The target is a flavodoxin-like domain-containing protein, possibly one domain of a longer chain. The binder is a minibinder of 69 residues.

Target sequence: MHASKYGNGAMVAEEFKHQMEARGVAVSVHQVRDIRPKELPAADLYLFSSPGRMGRPIGGMRRFLRKVDLAPGTRYALLTTEGAPQPDKDTGKLPTEEERARHERVRPLMNETLQAKGLSEVAEDAVFVTGTKGPLEEGWQHKVEDFASRIPVEP

Starting binder sequence: QEFRFKIIVIYADKDTPEALVALAEFLIKRGNLSEEEEAEAYRKIRLFKSKKLSKEEFRRYLKALGDLA

This is the structural model for those sequences.
Amino acid sequence: MHASKYGNGAMVAEEFKHQMEARGVAVSVHQVRDIRPKELPAADLYLFSSPGRMGRPIGGMRRFLRKVDLAPGTRYALLTTEGAPQPDKDTGKLPTEEERARHERVRPLMNETLQAKGLSEVAEDAVFVTGTKGPLEEGWQHKVEDFASRIPVEP
Amino acid sequence: QEFRFKIIVIYADKDTPEALVALAEFLIKRGNLSEEEEAEAYRKIRLFKSKKLSKEEFRRYLKALGDLA
Repeated sequence: MHASKYGNGAMVAEEFKHQMEARGVAVSVHQVRDIRPKELPAADLYLFSSPGRMGRPIGGMRRFLRKVDLAPGTRYALLTTEGAPQPDKDTGKLPTEEERARHERVRPLMNETLQAKGLSEVAEDAVFVTGTKGPLEEGWQHKVEDFASRIPVEP
Repeated sequence: QEFRFKIIVIYADKDTPEALVALAEFLIKRGNLSEEEEAEAYRKIRLFKSKKLSKEEFRRYLKALGDLA
């Protein structure tokens, strides 16, 4: 289980809320266990955020997304907390983006499920978790700010 | 009363005691709480750490704190 004891997912969600509220956007934050996927309140955009485990979204998020009941064409975004790339123990080199993409399937798998339901992605990013259990990478709040600035809020 | 663009954020993570305290401290450090609100937040953290406040009670408080901060 790579979910952090540092509160990484909740902090990222609250920072995103903070940044979007500065743009005049109303935001509510919910944990998957506290909201019904088939009875989601109406919104203009849904943000889904999951940590990774073994290159995949954690099971709670996977189960939630399979049950989501939103009209085709509904817009969504992804902001995940994924493990930071680590140097190869033999070469000391970080993986290339292509090498990482073969093994890090958190956002691709979330997109597979959501797009199979006809939902439309408007943005995605990942915030990296350092060490075994956290904390989040340095500069993570600026990364969230930049991501929030890319969210389209016009009709 | 005015139209506002609305976003719903849905996240998955574990609510370990350490994670809940870290979230509380993160919200306090944002600096948007009054002196009274900040004092109450630290009191709730103390009660939670001493097991005089349940995890569910603390989670409910933190949701409200996120709206204040």

Structures and outcomes alike are computed, not measured: each mutant is judged from a predicted complex and how favorable its interface looks. Whether any of these designs really binds is unknown.

In the starting model, the binder's first strand, Lys6 to Tyr11, slots between two target strands and pairs with both through its backbone: residues 26 to 32 on one side, 44 to 49 on the other. Ile7 and Val9 point their side chains toward the target's Phe16, while Ile8 lies against Ala43 and Tyr46, and Ile10 against Leu40, Phe48 and Phe64. Binder helix 1 rests on the target helix that holds Ala10, Met11 and Glu14, with Arg30 forming a salt bridge to Glu15. Binder helix 3 adds salt bridges from Arg59 to Asp34 and from Asp67 to Lys17.

Each mutant below is compared with the parent, meaning the best design so far.

## K6P, D13K, E18L

This mutant carries three substitutions: K6P in the strand, D13K in the loop after it and E18L at the start of helix 1. Predicted affinity falls sharply, and the parent stays as it was. Lys6 pairs through its backbone with the target's Asp44 and Leu45; Pro6 loses that pairing and touches only Ala26. Asp13 uses its side chain to hydrogen-bond the backbone of Gly9, a bond Lys13 does not make. Leu18 still contacts the target's Lys5. The likeliest reason is that proline is a poor fit for a strand paired along its backbone, though the three changes are not separated.

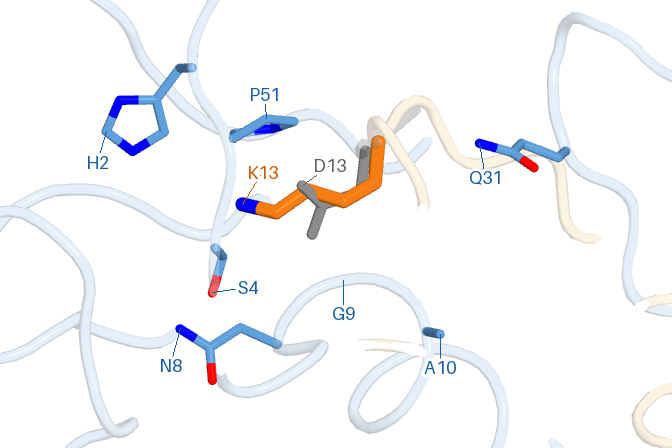
D13K near the target's Gly9, Ala10 and Gln31, with the old side chain in gray, the new one in orange and the target's residues in blue. In every panel, a dashed line is a polar contact in that particular model; some don't hold up in repeat predictions, and the text doesn't count them.

## A12G, E18S, L27A

Here A12G sits at the end of the strand, with E18S and L27A on helix 1. There is a large drop in predicted affinity, and none of the three is kept. Ala12 touches the target's Val32, Ile58 and Met61; Gly12 keeps only the backbone pairing with Ser49. Ser18 lets go of Lys5, and Ala27 trades Glu14 for Tyr6. All three replacements are smaller, so lost contact surface probably matters, but which loss costs most is unknown.

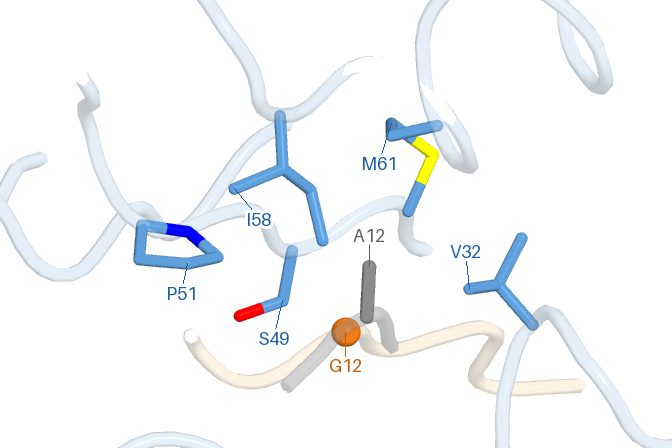
A12G beside the target's Val32, Ile58 and Met61.

## A12Y, D15N

A12Y returns to the end of the strand, and D15N lies in the loop just beyond. Predicted affinity rises, so both substitutions are carried forward and this mutant becomes the parent. Tyr12 spreads over the target's Val32, Pro51, Ile58 and Gly60 while keeping its backbone pairing with Ser49. Asn15 keeps the hydrogen bond to Gln31 that Asp15 had. Nearby, Tyr11 gains a hydrogen bond to Gln31, and Asp13's side chain now bonds the backbone of Ala10 instead of Gly9. A large aromatic ring plausibly suits this mostly nonpolar patch better than a methyl group, though D15N may contribute.

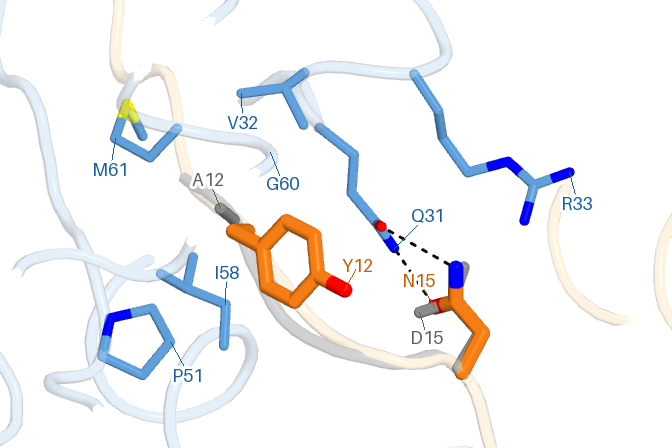
A12Y and D15N with the target's Gln31, Val32, Pro51, Ile58 and Gly60.

## F3Y, V9A, E37D

The substitutions are F3Y near the start of the chain, V9A in the middle of the strand and E37D on helix 2. Predicted affinity falls, and the parent is unchanged. Val9 reaches the target's Ala13, Phe16, Val29 and Leu47. Ala9 keeps the backbone pairing with Ser28 and His30 but no longer meets Ala13 or Phe16. Tyr3 loses Phe3's contact with Pro155, and residue 37 has no steady contact in either version. The smaller side chain at position 9 may leave the nonpolar surface around Phe16 less well covered.

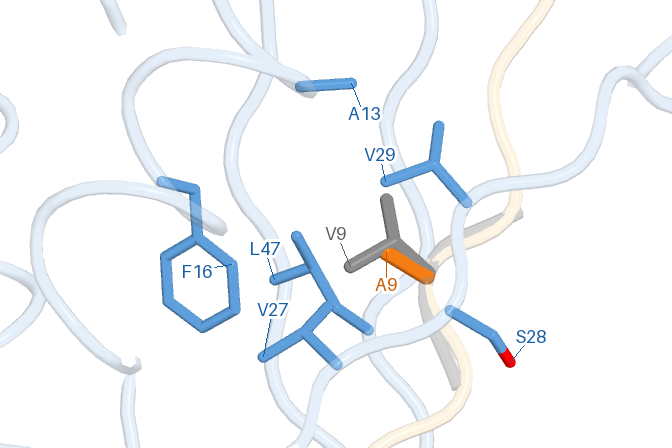
V9A with the target's Ala13, Phe16, Val29 and Leu47.

## D13Y, L23Q, R59W

D13Y is in the loop, L23Q on helix 1 and R59W on helix 3. The result is a steep fall in predicted affinity, and nothing is carried forward. Tyr13 lies against Gly7, Ala10 and Gln31 but gives up Asp13's hydrogen bond to the backbone of Ala10. Gln23 keeps Ala10 and loses Met11. Trp59 still touches Asp34, without the salt bridge Arg59 makes there. Swapping charged or nonpolar side chains for ones that match their surroundings less well is a plausible cause; the shares cannot be divided.

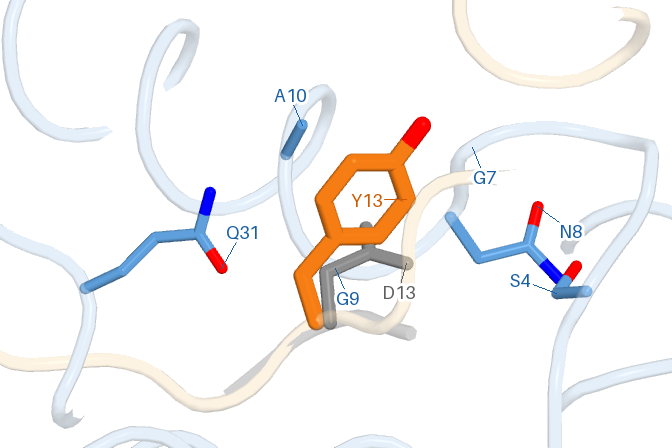
D13Y with the target's Gly7, Gly9, Ala10 and Gln31.

## F5G, V9A

F5G strips the side chain just ahead of the strand, and V9A appears again in its middle. Predicted affinity falls, so the parent stands. Phe5 covers the target's Val25, Asp44, Leu45 and Val153. Gly5 keeps only backbone bonds, to Ala26 and now also Asp44, while neighboring Phe3 moves onto Asp44 and Val153. Ala9 once more loses Ala13 and Phe16. Reduced nonpolar contact fits the result, but this mutant alone cannot say at which position.

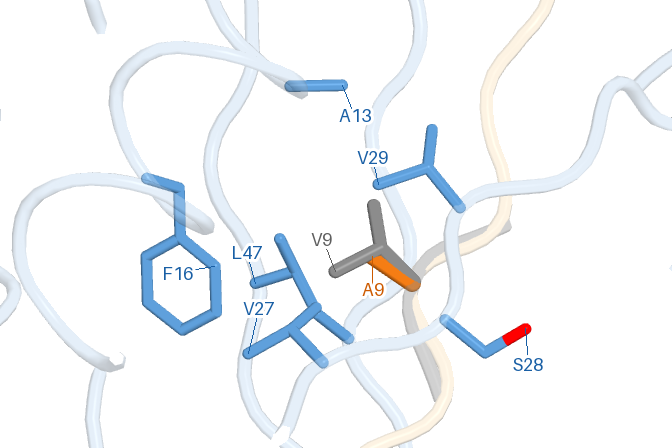
V9A, here made together with F5G, near the target's Ala13, Phe16, Val29 and Leu47.

## F3Y, F5G

Two substitutions seen before, F3Y and F5G, are now paired with Val9 left in place. Predicted affinity holds about level, and the parent is retained. Gly5 again lacks side-chain contacts but keeps its backbone pairing with Ala26. Tyr3 settles against Val25 and Ala26, and Arg4 gains backbone pairing with Gly24. The new contacts at Tyr3 may compensate for the missing ring at position 5.

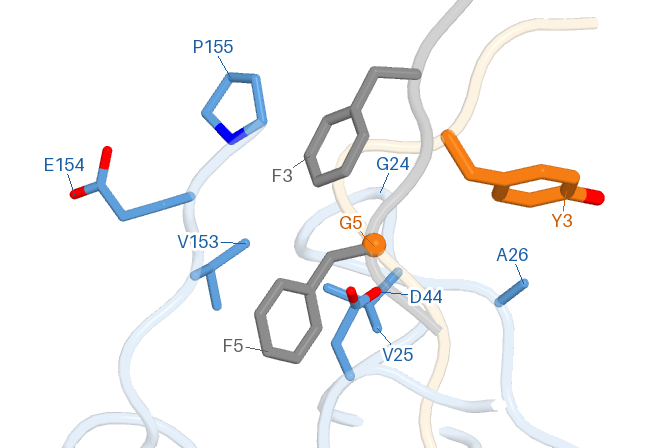
F5G and F3Y around the target's Val25, Ala26, Asp44 and Val153.

## Y11I, Y12F, K14F

Y11I and Y12F fall on adjacent residues at the end of the strand, and K14F lies in the loop. Predicted affinity declines; the parent keeps both tyrosines and Lys14. Ile11 retains its backbone pairing with His30 and Val32 but loses the hydrogen bond to Gln31 and the contact with Gly9. Phe12 holds all of Tyr12's contacts and adds Met61, and Phe14 gains Ile58. With those two positions gaining contact, the loss of Tyr11's polar, aromatic side chain is the more likely cost.

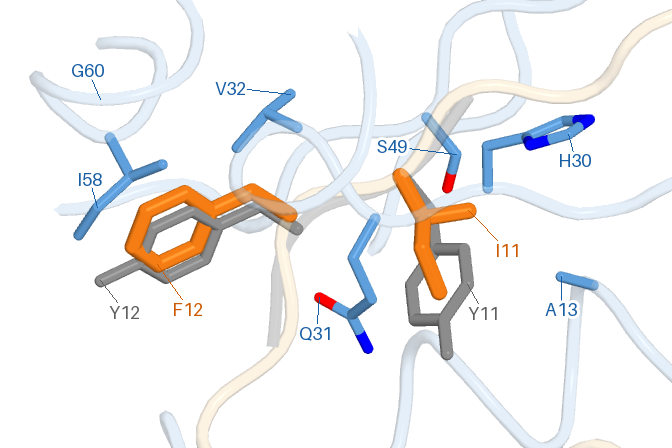
Y11I and Y12F with the target's Gln31, Val32, Ser49, Ile58 and Gly60.

## I8V, V9F, D13N

I8V and V9F are neighbors in the strand, while D13N is in the loop. Predicted affinity drops, and none of these changes is adopted. The contacts do not readily explain it. Val8 keeps every contact of Ile8, Phe9 keeps those of Val9 and adds Ser49, and Asn13 bonds the backbones of both Gly9 and Ala10. Tyr11, however, loses its hydrogen bond to Gln31. Phenylalanine may simply be too bulky for a space that valine fills.

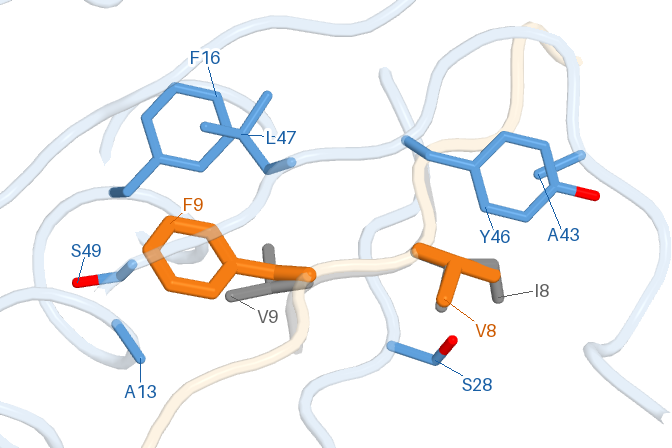
V9F and I8V with the target's Ala13, Phe16, Ala43, Tyr46 and Leu47.

## D13E, L27F, R60K

D13E changes the loop, L27F helix 1 and R60K helix 3. Predicted affinity rises; all three substitutions are carried forward, and this mutant is the new parent. Glu13 stays against Gly7, and its side chain hydrogen-bonds the backbones of Gly9 and Ala10, where Asp13 reaches only Ala10. Phe27 remains in contact with Glu14, and residue 60 has no steady contact before or after. The longer acidic side chain may help by reaching further, but the gain belongs to the set.

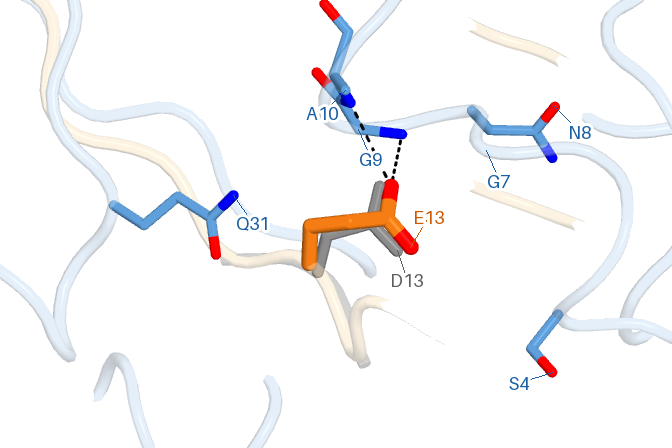
D13E near the target's Gly7, Gly9 and Ala10.

## N15D, T16S, E18Q

N15D and T16S sit in the loop leading into helix 1, and E18Q on the helix itself. Predicted affinity falls, leaving the parent in place. Asp15 keeps the bond to Gln31 and even adds a salt bridge to Arg33. Thr16, though, hydrogen-bonds the backbone of Ser4 through its side chain, and Ser16 makes only a faint contact with Lys5. Gln18 also has a weaker hold on Lys5 than Glu18 did. Losing the negative charge opposite Lys5 may be part of the cost.

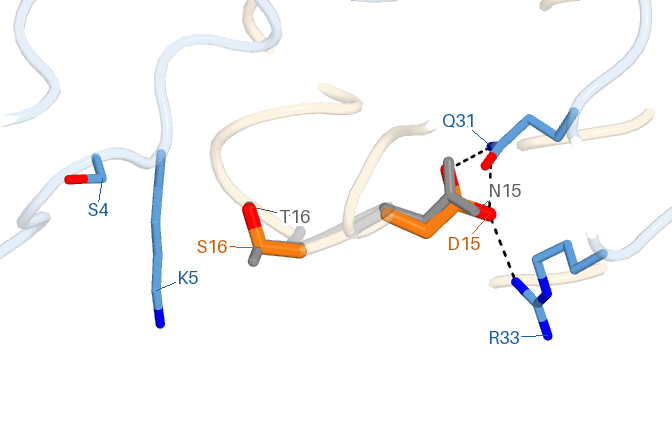
N15D and T16S with the target's Ser4, Lys5, Gln31 and Arg33.

## V9I, L23A

V9I makes the central strand residue slightly larger, and L23A shortens a helix 1 side chain. Predicted affinity falls sharply, and both are dropped. Ile9 keeps all of Val9's contacts and adds Lys17 and Val27, whereas Ala23 loses Leu23's contact with Ala10. Asn15 also loses its bond to Gln31. The missing nonpolar contact at position 23 is one possible cause, but the extra bulk at position 9 cannot be ruled out.

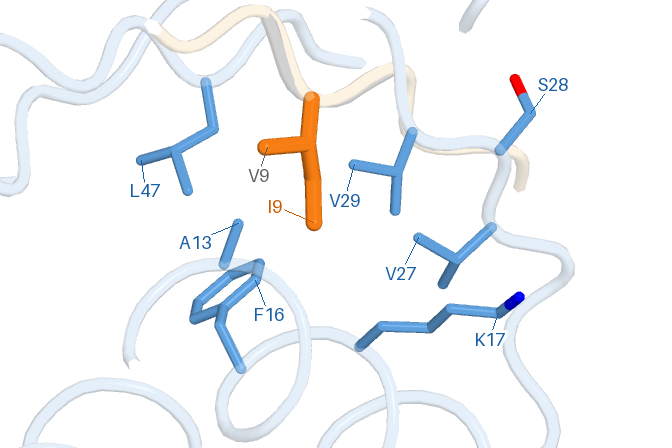
V9I with the target's Ala13, Phe16, Lys17, Val27 and Leu47.

## V9Y, R30N

V9Y places a large ring in the strand, and R30N removes a charge from helix 1. Predicted affinity falls a long way, so the parent remains. Tyr9 keeps Val9's contacts and adds Ser49. Arg30 forms a salt bridge with Glu15 and lies against His18; Asn30 has neither and only grazes Gln141. The lost charge pairing is a sensible explanation, with the bulk at position 9 a possible second.

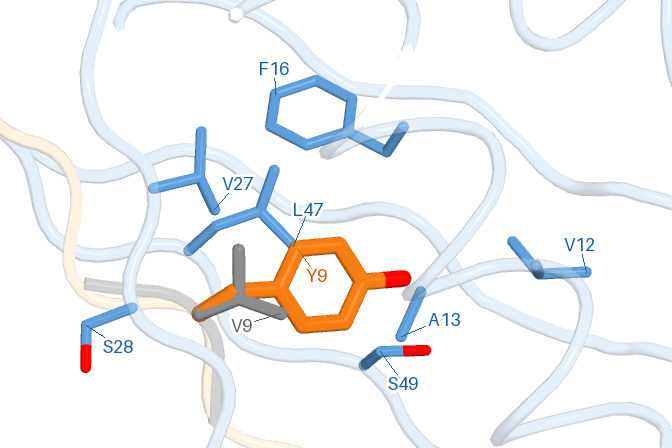
V9Y with the target's Ala13, Phe16, Leu47 and Ser49.

## F5W, Y11L

F5W enlarges the ring ahead of the strand, and Y11L removes one near its end. Predicted affinity falls, and neither substitution is retained. Trp5 keeps Val25, Asp44 and Val153, exchanging Leu45 for Glu154. Leu11 still pairs through its backbone with His30 and Val32, yet its side chain meets only Gly9 and Ala10, without the bond to Gln31. Leucine probably cannot replace the reach and polarity of tyrosine here.

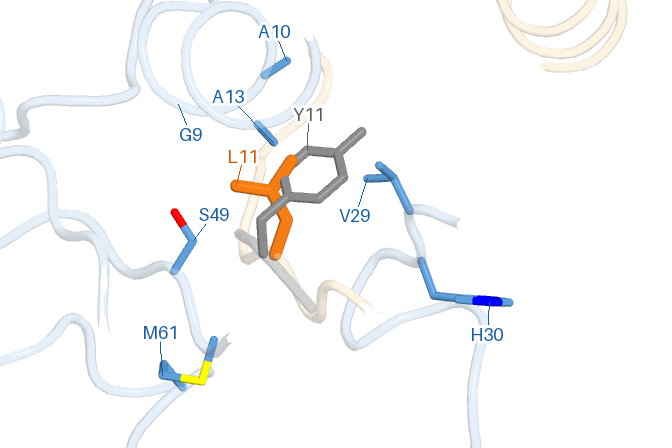
Y11L with the target's Gly9, Ala10, Ala13, Val29 and Ser49.

## F26T, R30F

Both substitutions, F26T and R30F, are on helix 1. Predicted affinity falls steeply, and the parent is kept. Phe26 touches the target's Met11 and Trp140; Thr26 keeps only Met11. Phe30 makes no steady contact, so the salt bridge to Glu15 is gone. Tyr11 and Asn15 both lose their bonds to Gln31. Losing an aromatic contact and a charge pair together fits a large drop.

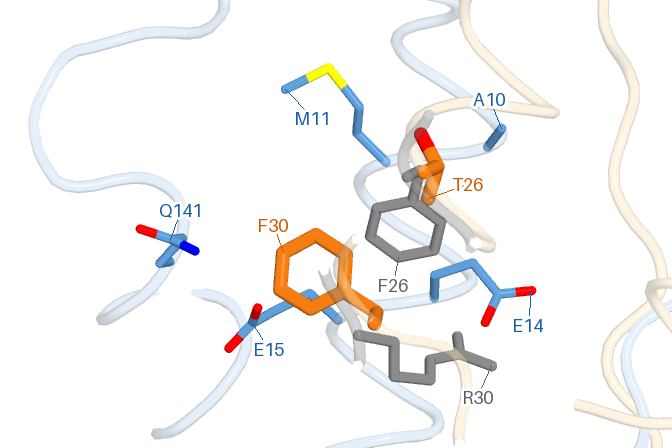
F26T and R30F near the target's Met11, Glu15 and Gln141, with the old binder laid onto the new pose.

## F27I, R30H

F27I and R30H also fall on helix 1. The outcome is another sharp fall in predicted affinity, with no change to the parent. Ile27 loses Phe27's contact with Glu14, and His30 gives up the salt bridge to Glu15 for a slight contact with Gln141. Farther away, Asp67 loses its salt bridge with Lys17. Histidine carries little positive charge at neutral pH, so it is probably a weak substitute for arginine beside Glu15.

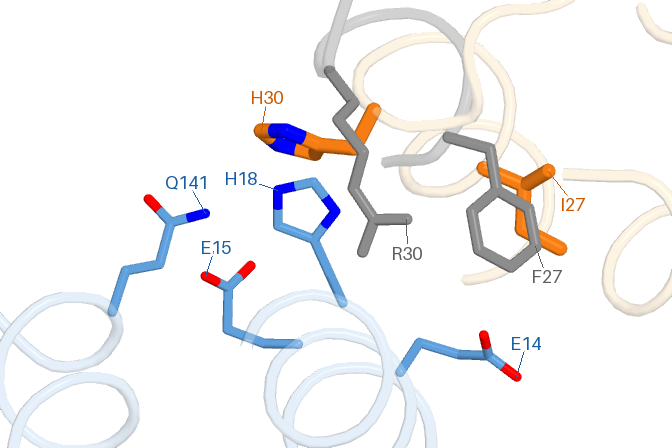
R30H and F27I with the target's Glu14, Glu15, His18 and Gln141.

## F5P, V9T, Y11R

These three, F5P, V9T and Y11R, all fall in or beside the strand. Predicted affinity falls sharply, and the parent stands. The modelled pose itself changes: Pro5 now pairs with Val32, Tyr11's former partner, while Arg11 pairs with Ala26, formerly Phe5's. Thr9 moves onto Ala43 and Tyr46. Replacing nonpolar and aromatic side chains with proline, a polar residue and a charged one probably removes much of what favors the original placement.

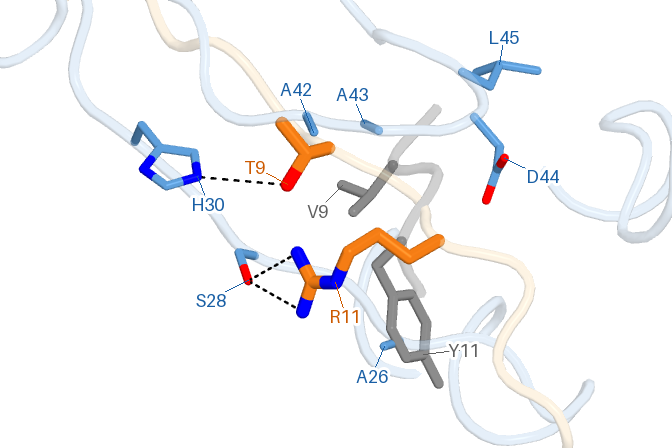
Y11R and V9T near the target's Ala26, His30, Ala43 and Asp44, with the old binder laid onto the new pose.

## The design that stands

The overall best is the mutant that introduced D13E, L27F and R60K on top of A12Y and D15N. Its predicted affinity is far above that of the starting design, and its interface is modelled with confidence.

Final binder sequence: QEFRFKIIVIYYEKNTPEALVALAEFFIKRGNLSEEEEAEAYRKIRLFKSKKLSKEEFRKYLKALGDLA

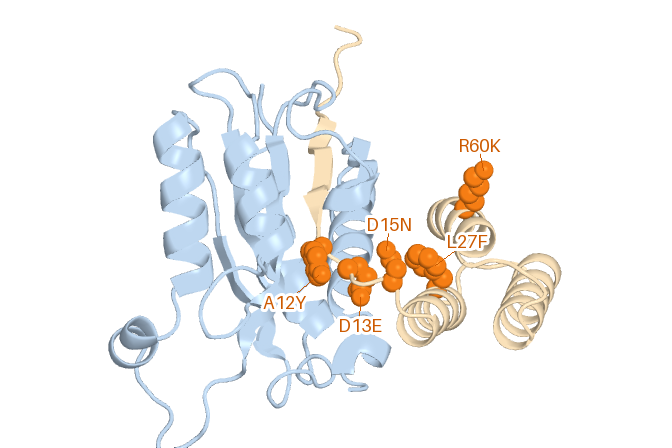
The whole final complex, with the target in pale blue, the binder in pale orange and the side chains that differ from the start as orange spheres.

## What this target wants from a binder

The predictions favor a strand that pairs with both target strands, its middle filled by a side chain of valine's size. At position 9, alanine, threonine, isoleucine, phenylalanine and tyrosine all appear in mutants that fall, though always alongside other changes. Position 11 favors tyrosine, which combines broad contact with a bond to Gln31; isoleucine, leucine and arginine all come with losses. Position 12 favors a large aromatic over glycine or alanine. Proline within or just before the strand is best avoided.

In the loop, position 13 favors an acidic side chain that can bond the backbone near Gly9 and Ala10, with glutamate in the best design; lysine and tyrosine accompany sharp falls. Asparagine at 15 and threonine at 16 are worth keeping, on thinner evidence.

On helix 1, arginine at position 30 stands out: asparagine, phenylalanine and histidine each lose the salt bridge to Glu15 and come with sharp falls. Leucine at 23 and phenylalanine at 26 and 27 supply nonpolar contact that smaller or more polar residues do not match. Glutamate at 18 suits Lys5, and arginine at 59 suits Asp34, but neither was tested alone. Positions 3 and 5 look more forgiving, since F3Y and F5G together leave predicted affinity about level.